The target is a STAS domain-containing protein from Actinomycetes.

Target sequence: MDRTTAVPTSRDNVAVDFGVIELTGTLHHDDAQRTLVLLTDEGPERISVNLEAYGLTTGPGRLFVKDWSEHAGLAERLQVAGFVRIVRSVAVGPFASIAHEVEVTL

Starting minibinder sequence: MNEELIEEKLRLHEKKFKKLGHEELFERHKEAVRLLEDEIDRMDDFGVDEVISEIFSRGLAAIASGNEDSADSPEEIAEAIKRKLYQ

In silico complex, binder last:
């Protein structure tokens, strides 16, 4: 079943700050998979996180971005850059870590 | 199976530690990941991501504070993680 005519969306030459390092690559959104990945020369760096085990899913065009450790503040930085819009935030998991539901605006 | 996610996370942190000139500290923290293999094998992708990130954040914090010579052993790191998981 084709879930629509949705085609993955990408933005080239995106710099993403992972704390100590900044990685540059193609920011790739696959809505069918609910994934947002930075594709670099050395491999993929996953920005999104799947929270189905916690009963949390998203509608079309939305996904969860983690906000802990090296990803702290990343959703906000992506929003400032115009790549996402933060819809809500949840605390999940054994460390009560924050994840943001975002709408992808690539 | 979350082997691909583990490998992705290890690559990211290896790059960070190499850029900082602390490859031996990366290997020390990678050993802590191995010591937690039973816990990690039982986690979903979220838990794996969270735990591996927490492990390496401790190493990066030690570098940032100039305390890399007195950084925790892999066993101490794994024990600290277990305490959080079971509290």
């Amino acid at each position: 079943m084709d879930r629509t005519t949705a085609v993955p969306t990408s933005r080239d030459n995106v710099a993403v700050d992972f704390g100590v390092i900044e990685l540059t690559g193609t920011l790739h959104h696959d809505d069918a998979q609910r994934t947002l990945v930075l594709l670099t020369d050395e491999g993929p760096e996953r920005i999104s996180v799947n929270l189905e085990a916690y009963g949390l899913t998203t509608g079309p065009g939305r996904l969860f971005v983690k906000d802990w450790s090296e990803h702290a503040g990343l959703a906000e930085r992506l929003q400032v850059a115009g790549f996402v819009r933060i819809v809500r935030s949840v605390a999940v998991g054994p460390f009560a870590s924050i994840a943001h539901e975002v709408e992808v605006t690539l | 199976m979350n082997e691909e996610l583990i490998e992705e996370k290890l690559r990211l942190h290896e790059k960070k530690f190499k850029k900082l000139g602390h490859e031996e500290l990366f290997e020390r923290h990678k050993e802590a990941v191995r010591l937690l293999e039973d816990e990690i094998d039982r986690m979903d992708d979220f838990g794996v991501d969270e735990v591996i990130s927490e492990i390496f954040s401790r190493g990066l914090a030690a570098i940032a504070s100039g305390n890399e010579d007195s950084a925790d052993s892999p066993e101490e790191i794994a024990e600290a993680i277990k305490r959080k998981l079971y509290q």

All structures and binding effects here are computed rather than measured, so they may be mistaken.

## Candidate 1

If K9I/H13Y/S70G were made in the starting binder, would binding to the target suffer?

Result: No, it is predicted to hold steady. Binder I9 gives up the lysine's salt bridge to target E70, while binder Y13 forms a hydrogen bond to that glutamate, so loss and gain may offset each other. The binder's own position 70, in a loop, makes no lasting contact either way. The starting design remains the template, the best design so far, on which the next mutations are made.

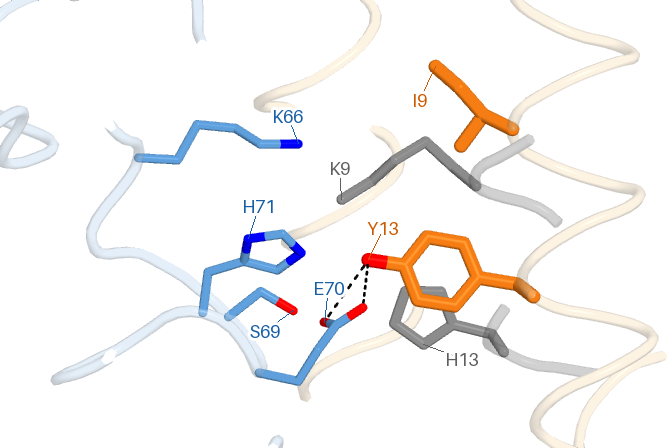
H13Y and K9I near target K66, S69, E70 and H71, with old side chains gray, new ones orange and target residues blue. In every panel, a dashed line is a polar contact in that particular model; the description keeps to bonds found in a majority of the models.

## Candidate 2

Does L20V/D45L/E50Q favour binding or disfavour it?

Result: It strongly disfavours predicted binding. In the template, binder L20 rests on target V20, binder D45 grazes target R46, and binder E50 lies against target W68 and F95 while hydrogen bonding to S97. The candidate cannot be placed reliably on the target, so there are no new contacts to show which mutation is responsible. The template stays.

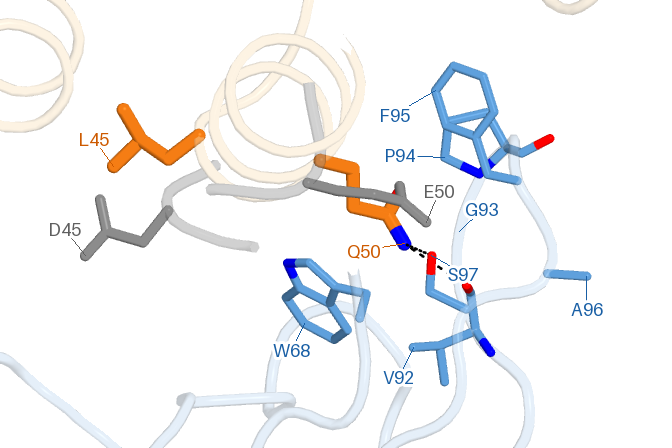
E50Q and D45L, shown with target W68 and the stretch from V92 to S97.

## Candidate 3

Is complex formation with the target favoured or disfavoured by V51H/L60Y?

Result: Favoured, according to the prediction. Both positions lie in binder helix 3. L60 only brushes target V20, whereas the larger Y60 settles against target S69 and E70, a polar loop that may suit tyrosine better. Binder H51 loses the valine's contact with target F95, and binder K16 gains a hydrogen bond to the target E70 backbone. Neither mutation is tested alone, and both enter the template.

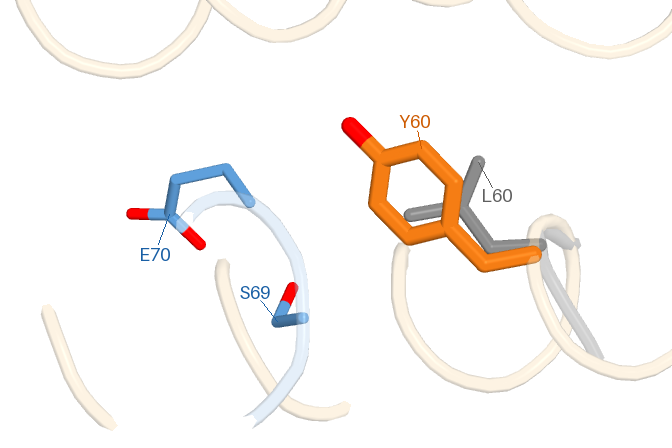
L60Y beside target S69 and E70, with the old binder laid onto the new pose.

## Candidate 4

Can L12Y/K16R be regarded as beneficial for engagement of the target?

Result: No, it is predicted to be detrimental. In helix 1, binder L12 nestles against target F18, E45 and E70, and binder K16 hydrogen bonds to the backbone of target F18 and E70. Both replacements leave F18 and bond with target E45, the tyrosine through a hydrogen bond and the arginine through a salt bridge. The binder shifts, and its K9 loses the bridge to target E70. Neither mutation is kept.

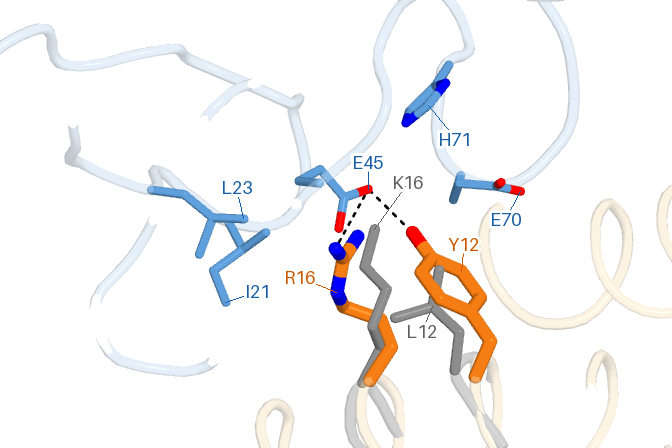
K16R and L12Y near target I21, E45 and E70, with the old binder laid onto the new pose.

## Candidate 5

Is L12Y alone positive, negative, or null for affinity?

Result: Negative, as modelled. Binder Y12 hydrogen bonds to target E45 and E70 but lacks the leucine's contact with target F18. Again the binder moves, breaking the salt bridge from its K9 to target E70. The added hydrogen bonds apparently do not repay the disturbed fit, and the template keeps L12.

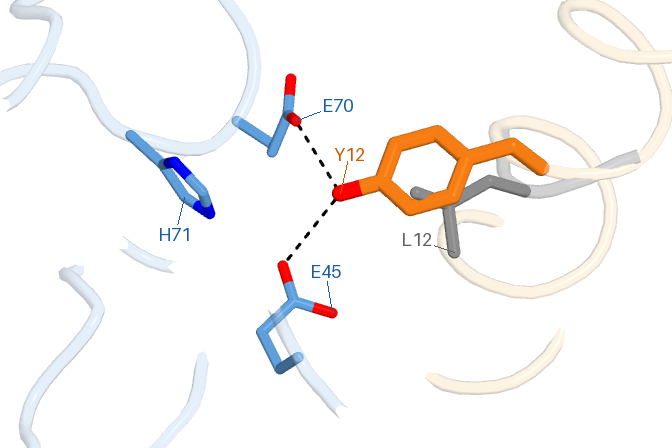
L12Y with target E45, E70 and H71, the old binder superimposed on the new pose.

## Candidate 6

How, does S57G change binding to the target?

Result: It erodes predicted binding. Binder S57 in helix 3 sits against target S69, which glycine hardly reaches. The binder shifts, gaining salt bridges to target E42 and E45 but losing the one from its K9 to target E70. Removing the side chain may cost a useful support, and glycine may also loosen the helix. S57 stays.

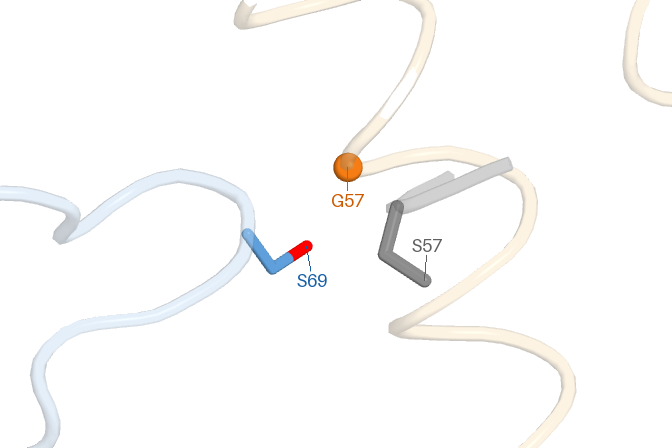
S57G next to target S69.

## Candidate 7

If K16Y/F56Y were made, would binding to the target suffer?

Result: Yes, it is expected to suffer. Binder Y16 spreads over target V20, I21, E45 and E70 and hydrogen bonds to E45, but the lysine's bonds to the target backbone disappear. So does the salt bridge from binder K9 to target E70. Binder position 56 only skims target S69 with either ring, which suggests, without proving, that position 16 matters more. The template is unchanged.

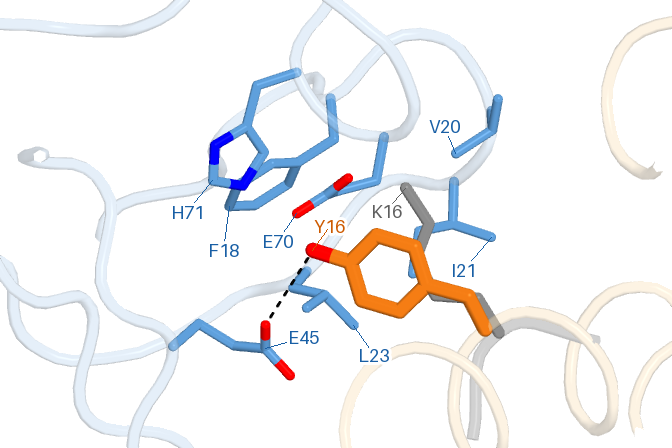
K16Y among target F18, V20, I21, E45 and E70, with the old binder laid onto the new pose.

## Candidate 8

Does K9H/R11H/H13S favour binding or disfavour it?

Result: It heavily disfavours binding in the prediction. In the template's helix 1, K9 forms a salt bridge and H13 a hydrogen bond with target E70, while binder R11 bonds to the backbone of target E42 and P44. The shorter replacements may fail to reach these partners, but no dependable pose emerges to confirm this. None is carried forward.

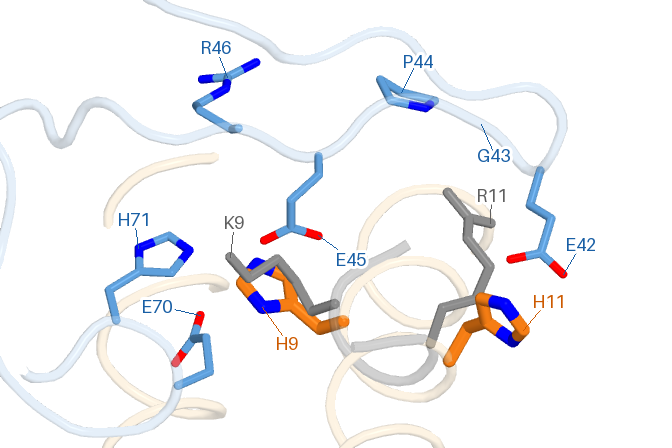
R11H and K9H near target E42, P44 and E70, with the candidate laid onto the earlier design's pose.

## Candidate 9

Is complex formation favoured or disfavoured by R11K/K15L/K16M?

Result: Favoured, as computed. Binder M16 exchanges the lysine's backbone hydrogen bonds for packing across target F18, V20, I21 and E70. A flexible, nonpolar side chain plausibly suits this largely hydrophobic patch. Binder K11 still touches target E42 without the arginine's hydrogen bonds, and binder L15 gives up a salt bridge to E42. Elsewhere, binder F46 regains contact with target W68. The credit belongs to the set, and all three mutations join the template.

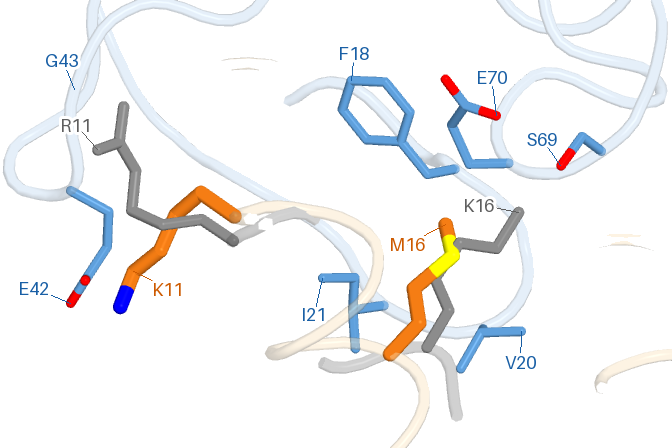
K16M and R11K with target F18, V20, I21, E42 and E70.

## Candidate 10

Can K9F be regarded as beneficial for engagement of the target?

Result: No, the modelled effect is detrimental. Phenylalanine removes a positive charge near target K66, but also the salt bridge to target E70, and it scarcely reaches either residue. The lost bridge is a likely cost. Candidate 1 tolerates the same loss, perhaps because its other mutations compensate. The template keeps K9.

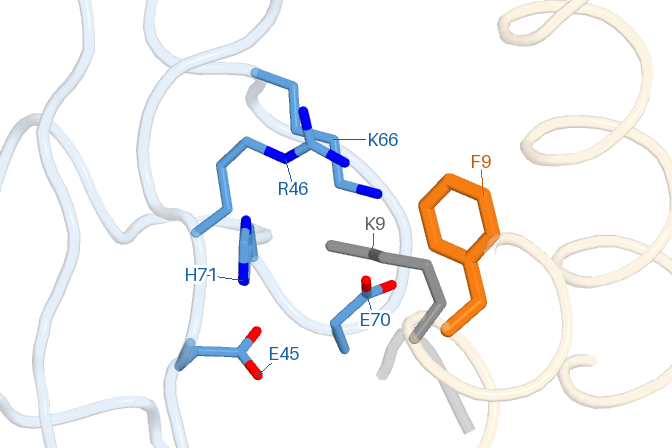
K9F near target E45, R46, K66, E70 and H71.

## Candidate 11

Is E8K/L12F/E54D positive, negative, or null for affinity?

Result: Strongly negative, by prediction. E8K reverses a binder charge and ends the salt bridge to target R46. Binder F12 keeps the leucine's partners and adds target I21, but binder M16 loses target F18, possibly through crowding. In helix 3, the shorter D54 nearly lets go of target F95. Any of these could contribute, and all are discarded.

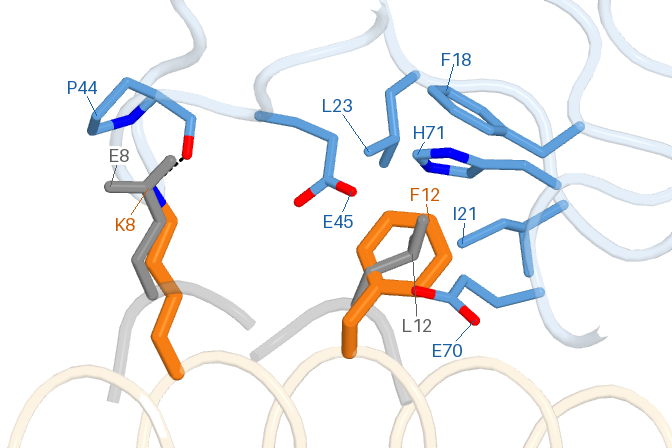
L12F and E8K with target F18, I21, P44, E45 and E70.

## Candidate 12

How does E50D/S53D change binding to the target?

Result: It sharply erodes computed binding. Binder D50 still meets target F95 but loses the glutamate's contact with target P94 and hydrogen bond to Y54. Binder S53 hydrogen bonds to target K66 and E70, whereas D53 forms a salt bridge with K66 and brings a negative charge close to E70. Repulsion and shortened reach may together outweigh the new bridge. The template stands.

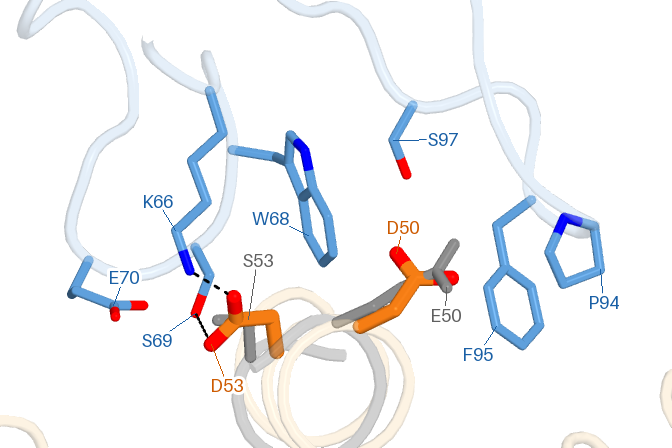
S53D and E50D with target K66, W68, E70, P94 and F95.

## Candidate 13

If L12Y/L15K were made, would binding to the target suffer?

Result: Yes, predicted binding suffers greatly. Binder Y12 once more trades contact with target F18 for hydrogen bonds to E45 and E70, and the displaced binder loses its K9 salt bridge. The restored binder K15, like the leucine it replaces, only grazes target E42, so it seems to offer little in return. Neither mutation is kept.

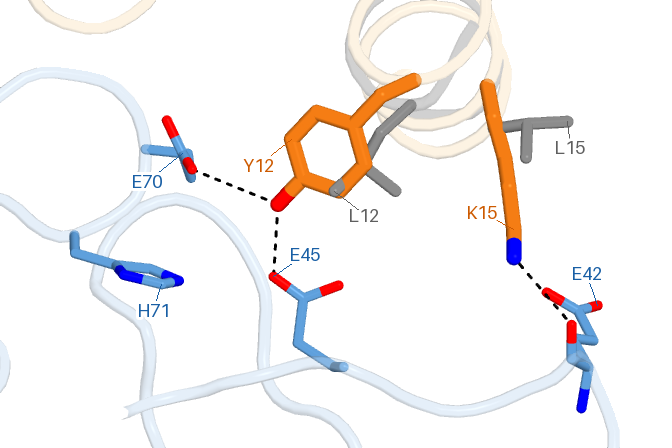
L12Y and L15K near target E42, E45 and E70, with the old binder laid onto the new pose.

## Candidate 14

Does K19I favour binding or disfavour it?

Result: Neither, the prediction suggests. Binder K19 in helix 1 leans on target V20, and isoleucine keeps that contact while adding target I21. Binder K11 meanwhile slips off target E42. Position 19 appears to work through nonpolar contact, which the lysine's carbon chain can also supply. The template retains K19.

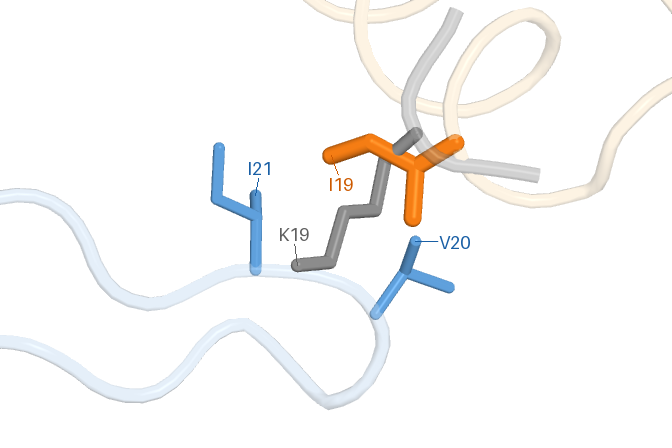
K19I beside target V20 and I21.

## Candidate 15

Is complex formation favoured or disfavoured by M16Y/K19R?

Result: Strongly disfavoured, as modelled. Binder Y16 keeps target V20, I21 and E70 but loses the methionine's contact with F18, while binder position 19 moves from target V20 to I21. A rigid ring may fit this patch poorly, in line with candidate 7, although such modest contact changes do not fully explain so large a drop. The template stays.

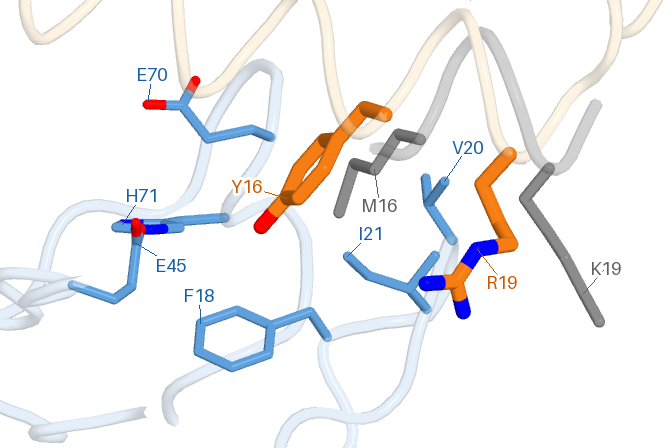
M16Y and K19R with target F18, V20, I21 and E70.

## Candidate 16

Can L15Y be regarded as beneficial for engagement of the target?

Result: No, it is predicted to be highly detrimental. Binder L15 lies just within reach of target I21, L23 and E42. Tyrosine makes firmer contact with I21, yet binder L12 loses target F18, and binder E8 comes near the like charge of target E45. The extra bulk probably unsettles its neighbours in helix 1. L15 is retained.

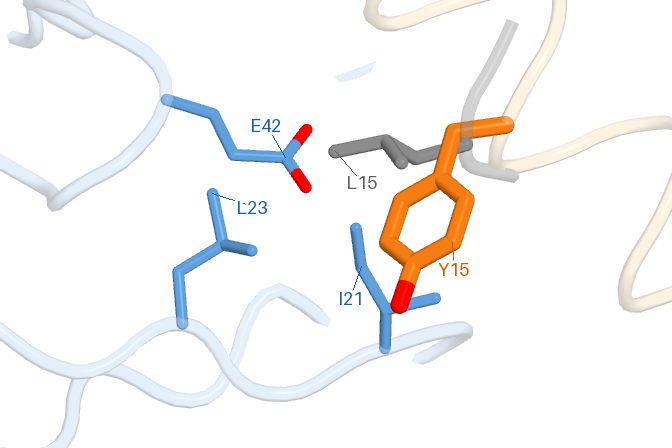
L15Y near target I21, L23 and E42.

## Candidate 17

Is L12Y/E50Q positive, negative, or null for affinity?

Result: Negative, as computed. This time binder Y12 keeps target F18 and adds I21 and L23, but binder M16 loses target F18 and E70, and binder H13 loses its hydrogen bond to E70. Binder Q50 hydrogen bonds to target S97 and the V92 backbone instead of Y54. The tyrosine may gain contacts at its neighbours' expense, though E50Q could also contribute. Both are dropped.

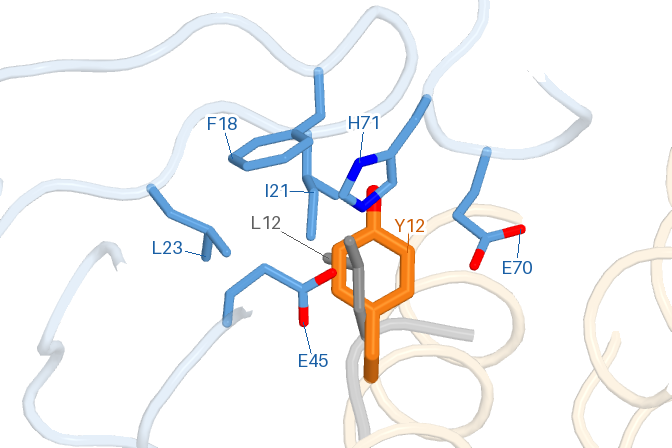
L12Y among target F18, I21, L23, E45 and E70.

## Candidate 18

How does H13N change binding to the target?

Result: It greatly boosts predicted binding. Binder N13 touches and hydrogen bonds to target E70 just as histidine does, so the local contacts do not explain the gain. The smaller amide may let the binder seat better. Binder L5 now meets target R46, and binder D49 hydrogen bonds to target W68 and no longer sits close to E70, although hydrogen bonds to target Y54 and K66 are lost. H13N enters the template.

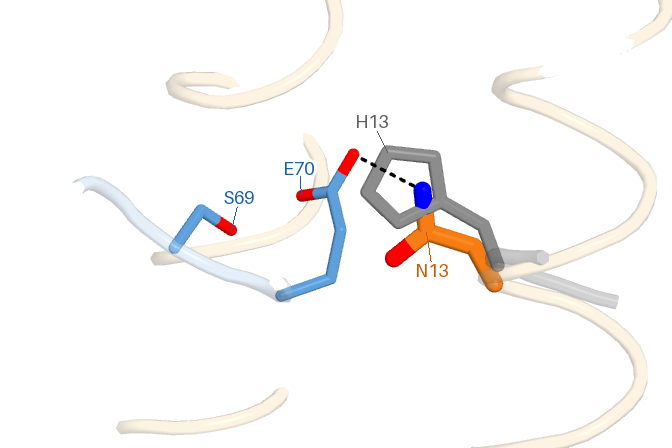
H13N beside target S69 and E70.

## What the predictions favour

The best design overall carries R11K/H13N/K15L/K16M/V51H/L60Y. Its interface is modelled with confidence, and its predicted binding is far better than that of the start.

Final sequence: MNEELIEEKLKLNELMFKKLGHEELFERHKEAVRLLEDEIDRMDDFGVDEHISEIFSRGYAAIASGNEDSADSPEEIAEAIKRKLYQ

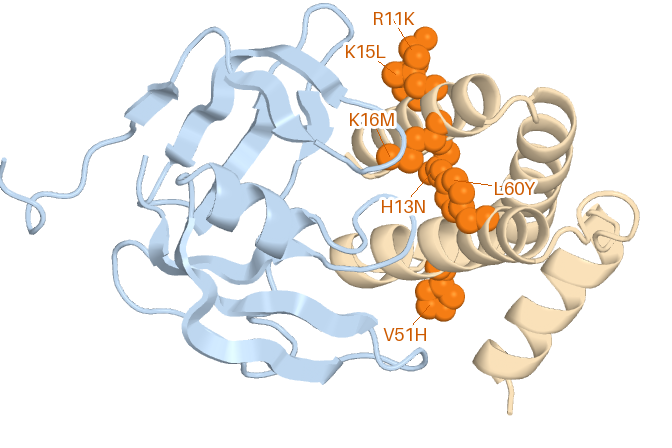
The whole final complex, with the target pale blue, the binder pale orange and side chains that differ from the start as orange spheres.

Against the target's F18, V20 and I21 patch, the predictions favour nonpolar, non-aromatic side chains on binder helix 1, namely L12, L15 and M16. Position 19 accepts lysine or isoleucine. Beside this patch they favour polar partners for the target's charges: binder E8 for target R46, and binder K9 and the compact N13 for target E70.

On helix 3, the favoured design meets the target's W68 to E70 loop with small, neutral serines at 53 and 57 and a tyrosine at 60, and reaches target F95 with glutamates at 50 and 54. Binder F46 lies in a hydrophobic site including target V49, L51, Y54 and W68, and binder D49 pairs with target K66, though neither is tested by mutation.

The predictions argue against aromatic rings at binder positions 9, 12, 15 and 16, even where they add contacts, and against glycine at 57. Reversing the charge at 8, shortening the glutamates at 50 and 54, using glutamine at 50, or placing an acid at 53 also looks unfavourable, although that evidence, like the evidence for position 16, comes only from combined mutations.